Side-chain substitutions in a minibinder for nicotinamide-nucleotide amidase

The target is nicotinamide-nucleotide amidase from Sphingomonadales.

Target sequence: MAETLDGAIPESIVRKAHLVLESADGKGMMLATAESCTGGLLAALLTDVPGLSHVFERGFVAYSKSAKCDLLDIDRDKVEGCGAVSREIAIDMAEGALRRSGAEVALSITGFAGPGDEGDEEGLVHFACCRKGGAMTHREEHFGSIGREGVRKAALEVALDMMAGAVGE

Starting binder: MTLDEKVAAAQKIALEEFRKNKSVTLYFTDANGRRGSLSVAAGEDADDDKLPSLLELVARDTDTFVRRFYTQ

The two are predicted to dock like this:
């Protein structure tokens, strides 16, 4: 049985999305996202609030290393050297999304949502959020082995908290 | 330490460091060895008149992170 996006997402996370969008709208700000392990779920959430979807400017789904380089103008040698799931690449993803959009705030997510290859730490997720003319913030979270859906939901909550902070800057 | 005390201690360190360097990174490890970190850095072009709002961001981000980290 497959769950719909609306039916699978906890009300508390939907409420956080609504609050971020209301705050950004009130300040005349647009939002952008760059997602890897969440597969576009953050963008879907930010476009699913009636009357406020205009606040979302664009989203990038950069699931592969080449997509990160091609979509977000990230140096290939840097992705190879740092690894795609890293502080450095999360920061680059957020900066790239800001630079490649009309948004005032961009949020990035890169991590391991489930079991991966040998050496991949399930539940490790890096986030970065930047505001045009403002700050860059970063978080490193170790959610553990709570399943792909669990990691993705936890990542949405952290992402929305970070976006709320950036908008309130 | 209580959770409120952990938040206040982390905020004090974060605000002092951010005032000095316009950036801060905090690293955490819980009793089980689980790690986490957060950082805040002003852009290179950040104007001094943005400092009050950036300090509020540092305090709020630290509060949110610490409360989440120690209640997981």
């Amino acid at each position: 049985m497959a769950e719909t996006l609306d039916g699978a997402i906890p009300e508390s996370i939907v409420r956080k999305a609504h609050l971020v969008l209301e705050s950004a709208d009130g300040k005349g700000m647009m939002l952008a996202t760059a997602e890897s392990c969440t597969g576009g779920l953050l963008a879907a959430l930010l476009t699913d609030v009636p009357g406020l979807s205009h606040v979302f400017e664009r989203g990038f789904v950069a699931y592969s290393k080449s997509a990160k380089c091609d979509l977000l103008d990230i140096d290939r040698d840097k992705v190879e050297g740092c690894g795609a799931v890293s502080r450095e690449i999360a920061i680059d993803m957020a900066e790239g999304a800001l630079r490649r959009s009309g948004a005032e705030v961009a949020l990035s997510i890169t991590g391991f949502a489930g079991p991966g290859d040998e050496g991949d730490e399930e539940g490790l997720v890096h986030f970065a959020c930047c505001r045009k003319g403002g700050a860059m913030t970063h978080r490193e979270e170790h959610f553990g082995s709570i399943g792909r859906e669990g990691v993705r939901k936890a990542a949405l909550e952290v992402a929305l908290d970070m976006m709320a902070g950036a908008v309130g800057e | 330490m209580t959770l409120d005390e952990k938040v206040a201690a982390a905020q004090k360190i974060a605000l002092e460091e951010f005032r000095k360097n316009k950036s801060v990174t905090l690293y955490f490890t819980d009793a089980n060895g689980r790690r986490g970190s957060l950082s805040v850095a002003a852009g290179e072009d950040a104007d001094d008149d943005k400092l009050p709002s950036l300090l509020e961001l540092v305090a709020r981000d630290t509060d949110t992170f610490v409360r989440r980290f120690y209640t997981q």

Every structure here is predicted, and every judgement about binding is computed from those structures rather than measured.

1. Changing the binder from A to E at position 42 gives a large predicted loss. A42, on the binder's second strand, only grazes target G134 and A135, and with glutamate the binder cannot be placed reliably. A long, charged side chain may fit poorly beside these small, uncharged residues. The starting binder remains the working design.

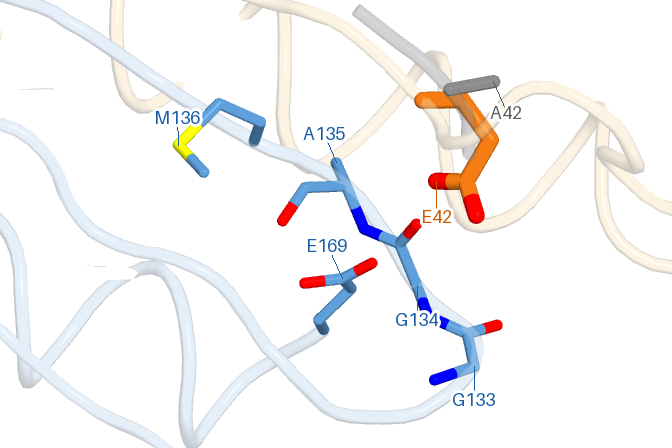
A to E at position 42, laid onto the earlier pose near target G134 and A135, with the old side chain gray, the new one orange and target residues blue. The close-ups each come from a single predicted structure, whose polar contacts are dashed; a bond that most other predictions lack is treated as absent in the text.

2. With S to D at position 37, the variant underperforms badly in silico. S37, on the second strand, hydrogen-bonds to target R87 and E140 and pairs with the E140 backbone. Aspartate keeps the pairing but loses the R87 bond and brings a negative charge close to E140, so repulsion is a likely cause.

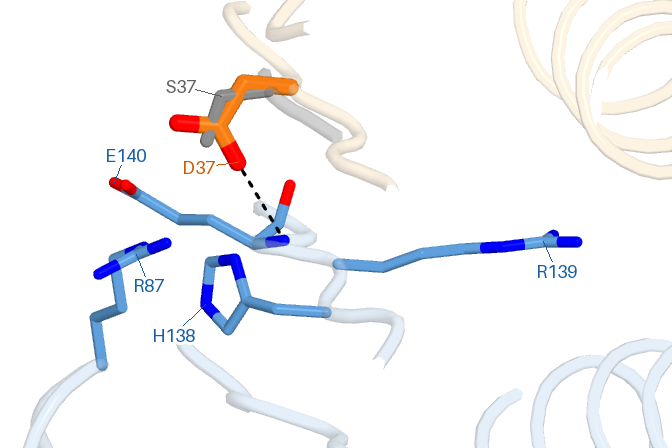
S to D at position 37, with target R87 and E140.

3. Substituting L to A at position 38 makes a better predicted binder. Both residues sit on the second strand in only faint contact with target H138 and R139, but binder D61 now gains a salt bridge to R139. Removing bulk may give that charge pair room to form. This variant becomes the working design.

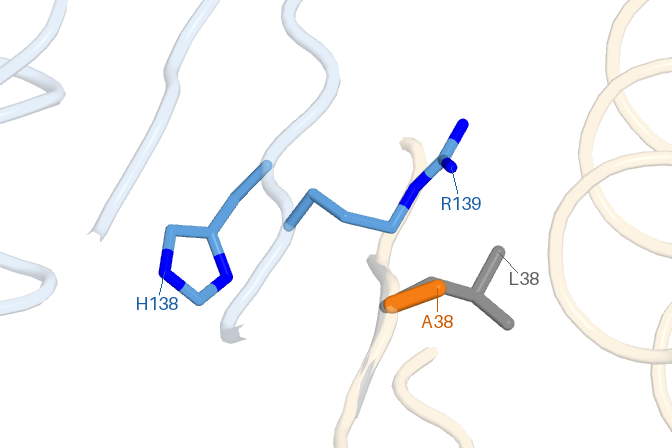
L to A at position 38, with target H138 and R139.

4. R to G at position 34 is expected to reduce affinity sharply. The second-strand arginine rests against target H142, whereas glycine merely brushes target E140. The pose shifts, and binder S37, L54 and D61 lose interactions with target E140, E169 and R139, respectively. Besides removing a side chain, flexible glycine may loosen the strand, and R34 stays.

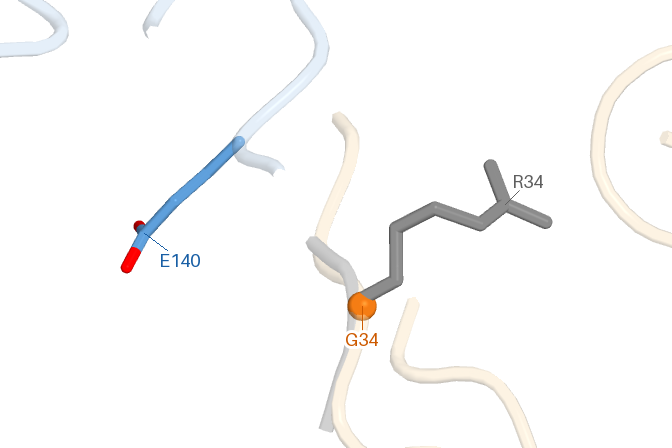
R to G at position 34 near target E140, with the old binder laid onto the new pose.

5. Three second-strand substitutions come together: R to E at position 35, V to A at position 40 and A to L at position 42. The modelled interaction gets weaker. Position 35 trades contact with target H142 for a like charge near target E140, alanine scarcely reaches target T137, where valine sat, and position 42 stays marginal. Binder T64 also leaves target D161 to hydrogen-bond with target R139. Repulsion and lost packing are plausible but inseparable causes, and none of the three is kept.

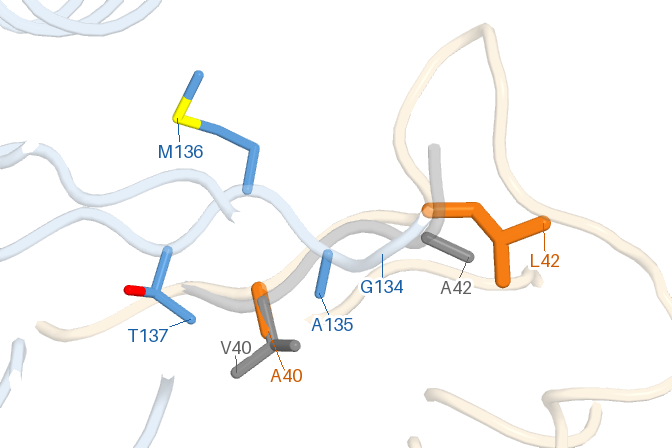
V to A at position 40 and A to L at position 42, with target G134 through T137.

6. V to H at position 40 yields a much poorer predicted binder. Histidine lies against target G134 and A135 instead of T137. Binder G43 loses its backbone pairing with target G134, and binder S37 loses a hydrogen bond to target E140. The larger, polar ring probably disturbs a strand alignment that valine suits, so V40 remains.

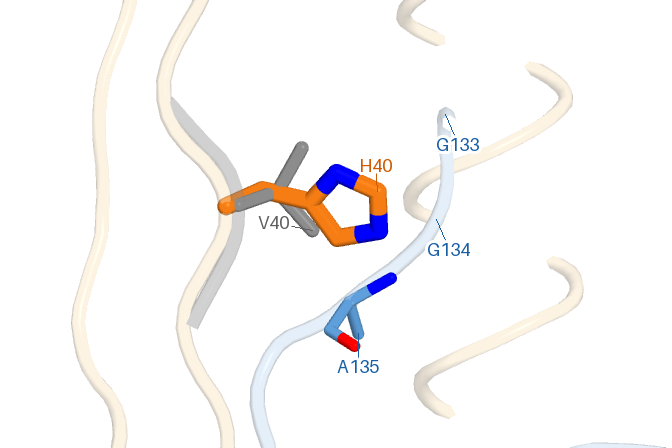
V to H at position 40 near target G133, G134 and A135, with the old binder laid onto the new pose.

7. Changing L to R at position 54 brings a large predicted loss. L54, on the binder's second helix, nestles against target A135 and E169. The variant has no dependable pose to interpret, but this spot may need a nonpolar side chain despite the nearby acid. Leucine is retained.

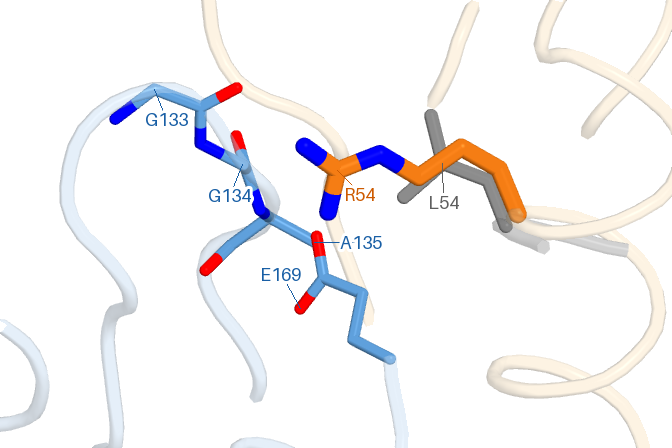
L to R at position 54, laid onto the earlier pose near target A135 and E169.

8. L to V at position 57 leaves predicted binding about the same. On the second helix, leucine contacts target G165 and E169, while the shorter valine reaches only E169. Some packing is lost elsewhere too, perhaps offset by gains such as a salt bridge from binder R68 to target E141. The working design keeps leucine.

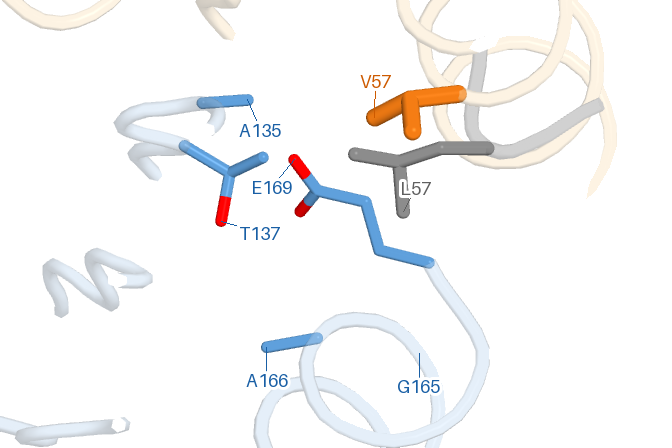
L to V at position 57, with target G165 and E169.

9. This variant combines A to N at position 38, V to W at position 40 and D to W at position 61, and it underperforms severely in silico. No trustworthy pose emerges. The tryptophans replace the valine against target T137 and the aspartate paired with target R139, so crowding and a lost salt bridge are reasonable suspects. No single substitution can be blamed, and all are dropped.

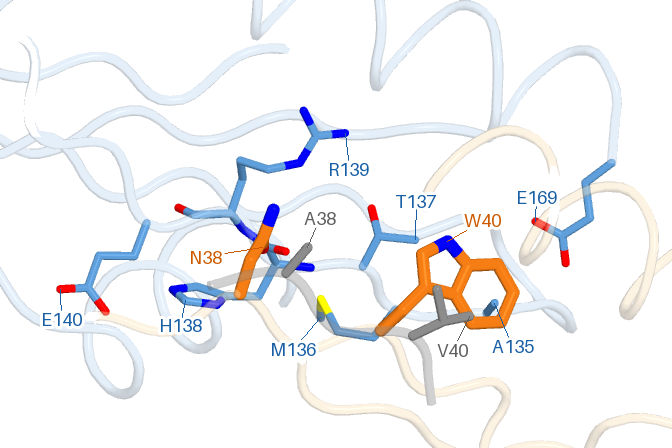
V to W at position 40 and A to N at position 38, laid onto the earlier pose near target T137, H138 and R139.

10. G to K at position 43 is expected to enhance affinity. The loop glycine offers only a backbone hydrogen bond to target G134. Lysine preserves it and lays its long side chain against target R131, G134, A135 and M136, while binder D45 gains a hydrogen bond to the target G133 backbone. The added contact surface probably helps, and K43 joins the working design.

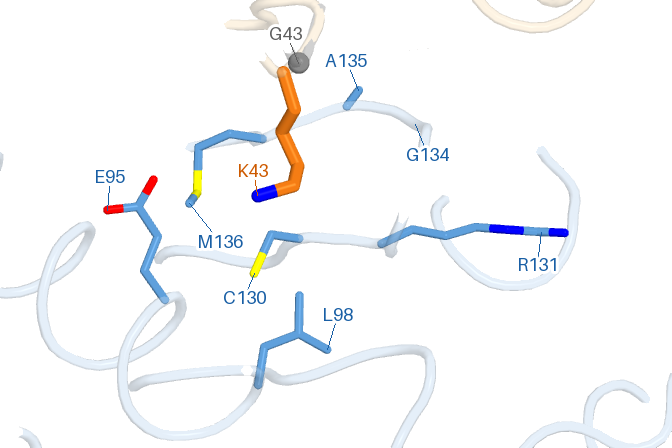
G to K at position 43, with target R131, G134, A135 and M136.

11. After A to D at position 41, the modelled interaction is essentially unchanged. This strand position keeps its backbone pairing with target M136, and aspartate adds a salt bridge to target R87. Other contacts come and go, with binder S37 and D45 losing hydrogen bonds, which may cancel the benefit. A41 stays.

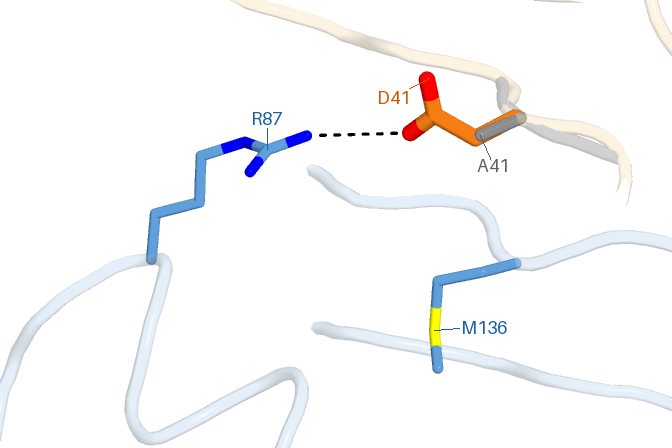
A to D at position 41, with target R87 and M136.

12. Together, R to S at position 34, S to R at position 37 and A to H at position 46 make a far poorer predicted binder. Serine gives up most of the contact with target H142. Binder R37 forms a salt bridge with target E140 but approaches the positive target R87, while loop position 46 still meets target G134. Lost packing or repulsion could outweigh the new bridge, though neither is isolated. The variant is set aside.

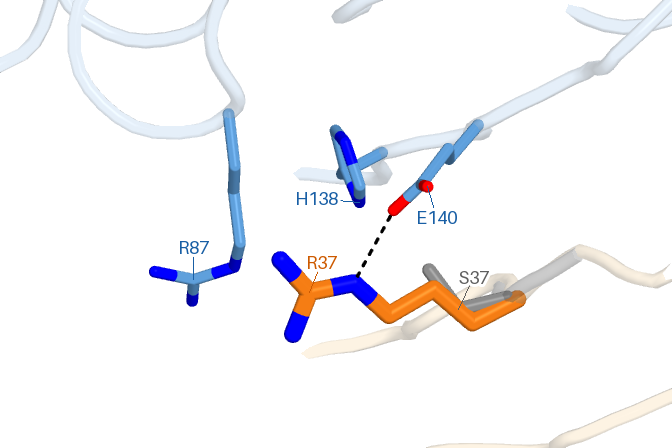
S to R at position 37, with target R87, H138 and E140.

13. F to I at position 65 produces a predicted loss. The second-helix phenylalanine lies against target R139, whereas isoleucine makes no lasting target contact, and the salt bridge from binder D61 to R139 disappears. The aromatic ring may hold the arginine in place for that bridge. F65 is kept.

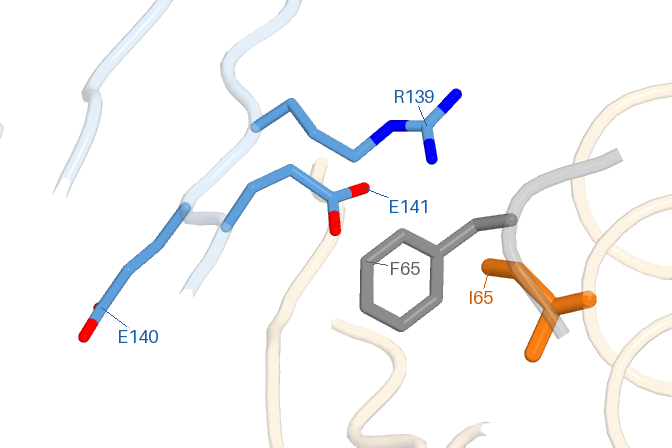
F to I at position 65, with target R139, E140 and E141.

14. A variant with D to S at position 47, L to H at position 57 and T to S at position 64 outperforms the working design in silico. Histidine keeps leucine's contacts with target G165 and E169, adds target A166 and hydrogen-bonds to E169. Loop position 47 loses its backbone bond to target G133, and helix position 64 largely withdraws from target D161, while binder L54 gains contact with target G134 and A135. Histidine is a tempting explanation, but it is not tested alone. All three are carried forward.

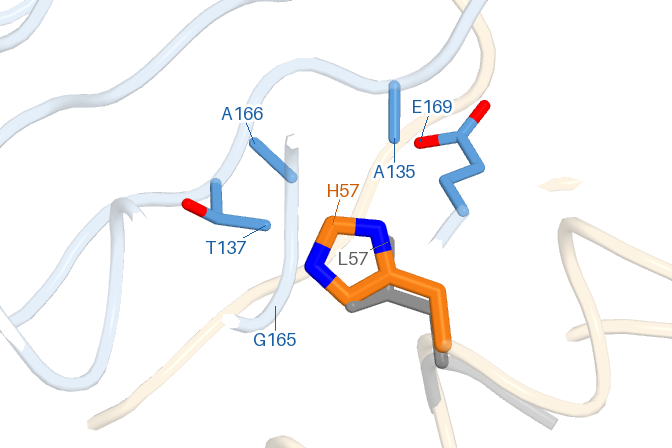
L to H at position 57, with target G165, A166 and E169.

15. R to K at position 35 gives neither a clear predicted gain nor a loss. Lysine keeps the positive charge but only skims target H142, against which arginine rests. Close packing from this strand position therefore seems dispensable. The working design retains R35.

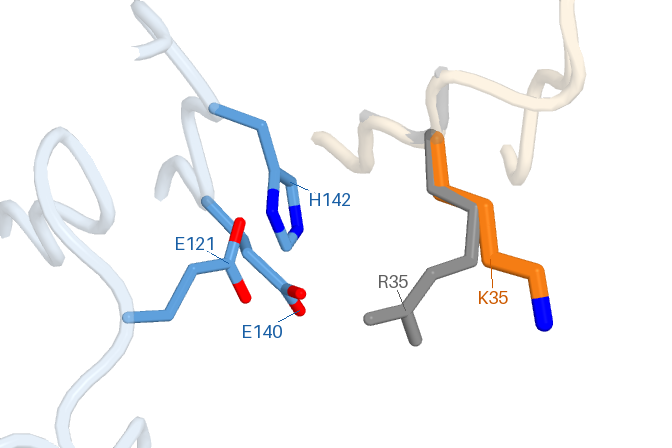
R to K at position 35, with target E140 and H142.

16. With K to R at position 43, expected affinity holds roughly steady. Arginine keeps the backbone bond and much of the packing, adding a salt bridge to target E95 and a hydrogen bond to the target R131 backbone. The contacts do not explain why these additions bring no benefit. K43 stays.

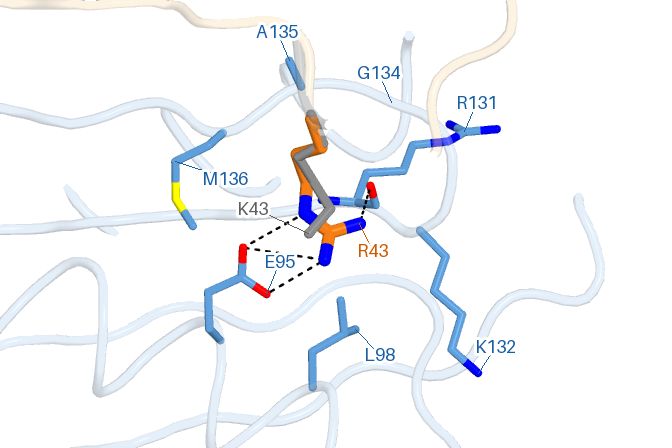
K to R at position 43, with target E95, R131 and G134.

The best design overall is variant 14, a far better predicted binder than the start, with a confidently modelled interface. It carries L to A at position 38, G to K at position 43, D to S at position 47, L to H at position 57 and T to S at position 64.

Final binder: MTLDEKVAAAQKIALEEFRKNKSVTLYFTDANGRRGSASVAAKEDASDDKLPSLLEHVARDTDSFVRRFYTQ

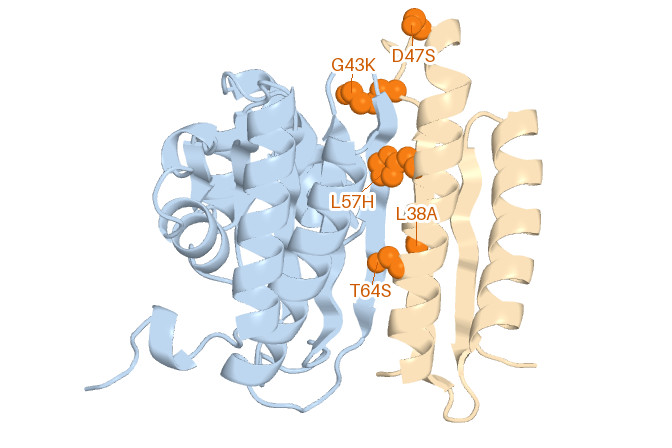
The whole final complex, with the target pale blue, the binder pale orange and side chains that differ from the start as orange spheres.

The predictions favor a binder whose positions 37, 39, 41 and 43 pair backbone to backbone with target E140, H138, M136 and G134. Along this stretch of the binder they prefer a small, neutral serine at 37, alanine over leucine at 38, a compact valine at 40 and a long lysine or arginine at 43, with arginine retained at 34.

On the binder's second helix, they favor leucine at 54, and aspartate at 61 with aromatic phenylalanine at 65 to engage target R139. Position 57 accepts leucine or valine, while histidine there is favored in company with serines at 47 and 64.

Substitutions to avoid in the binder are glycine at 34, an acid at 37 or 42, a bulky ring at 40, arginine at 54 and isoleucine at 65. An extra salt bridge need not bring a predicted gain, as positions 41 and 43 show.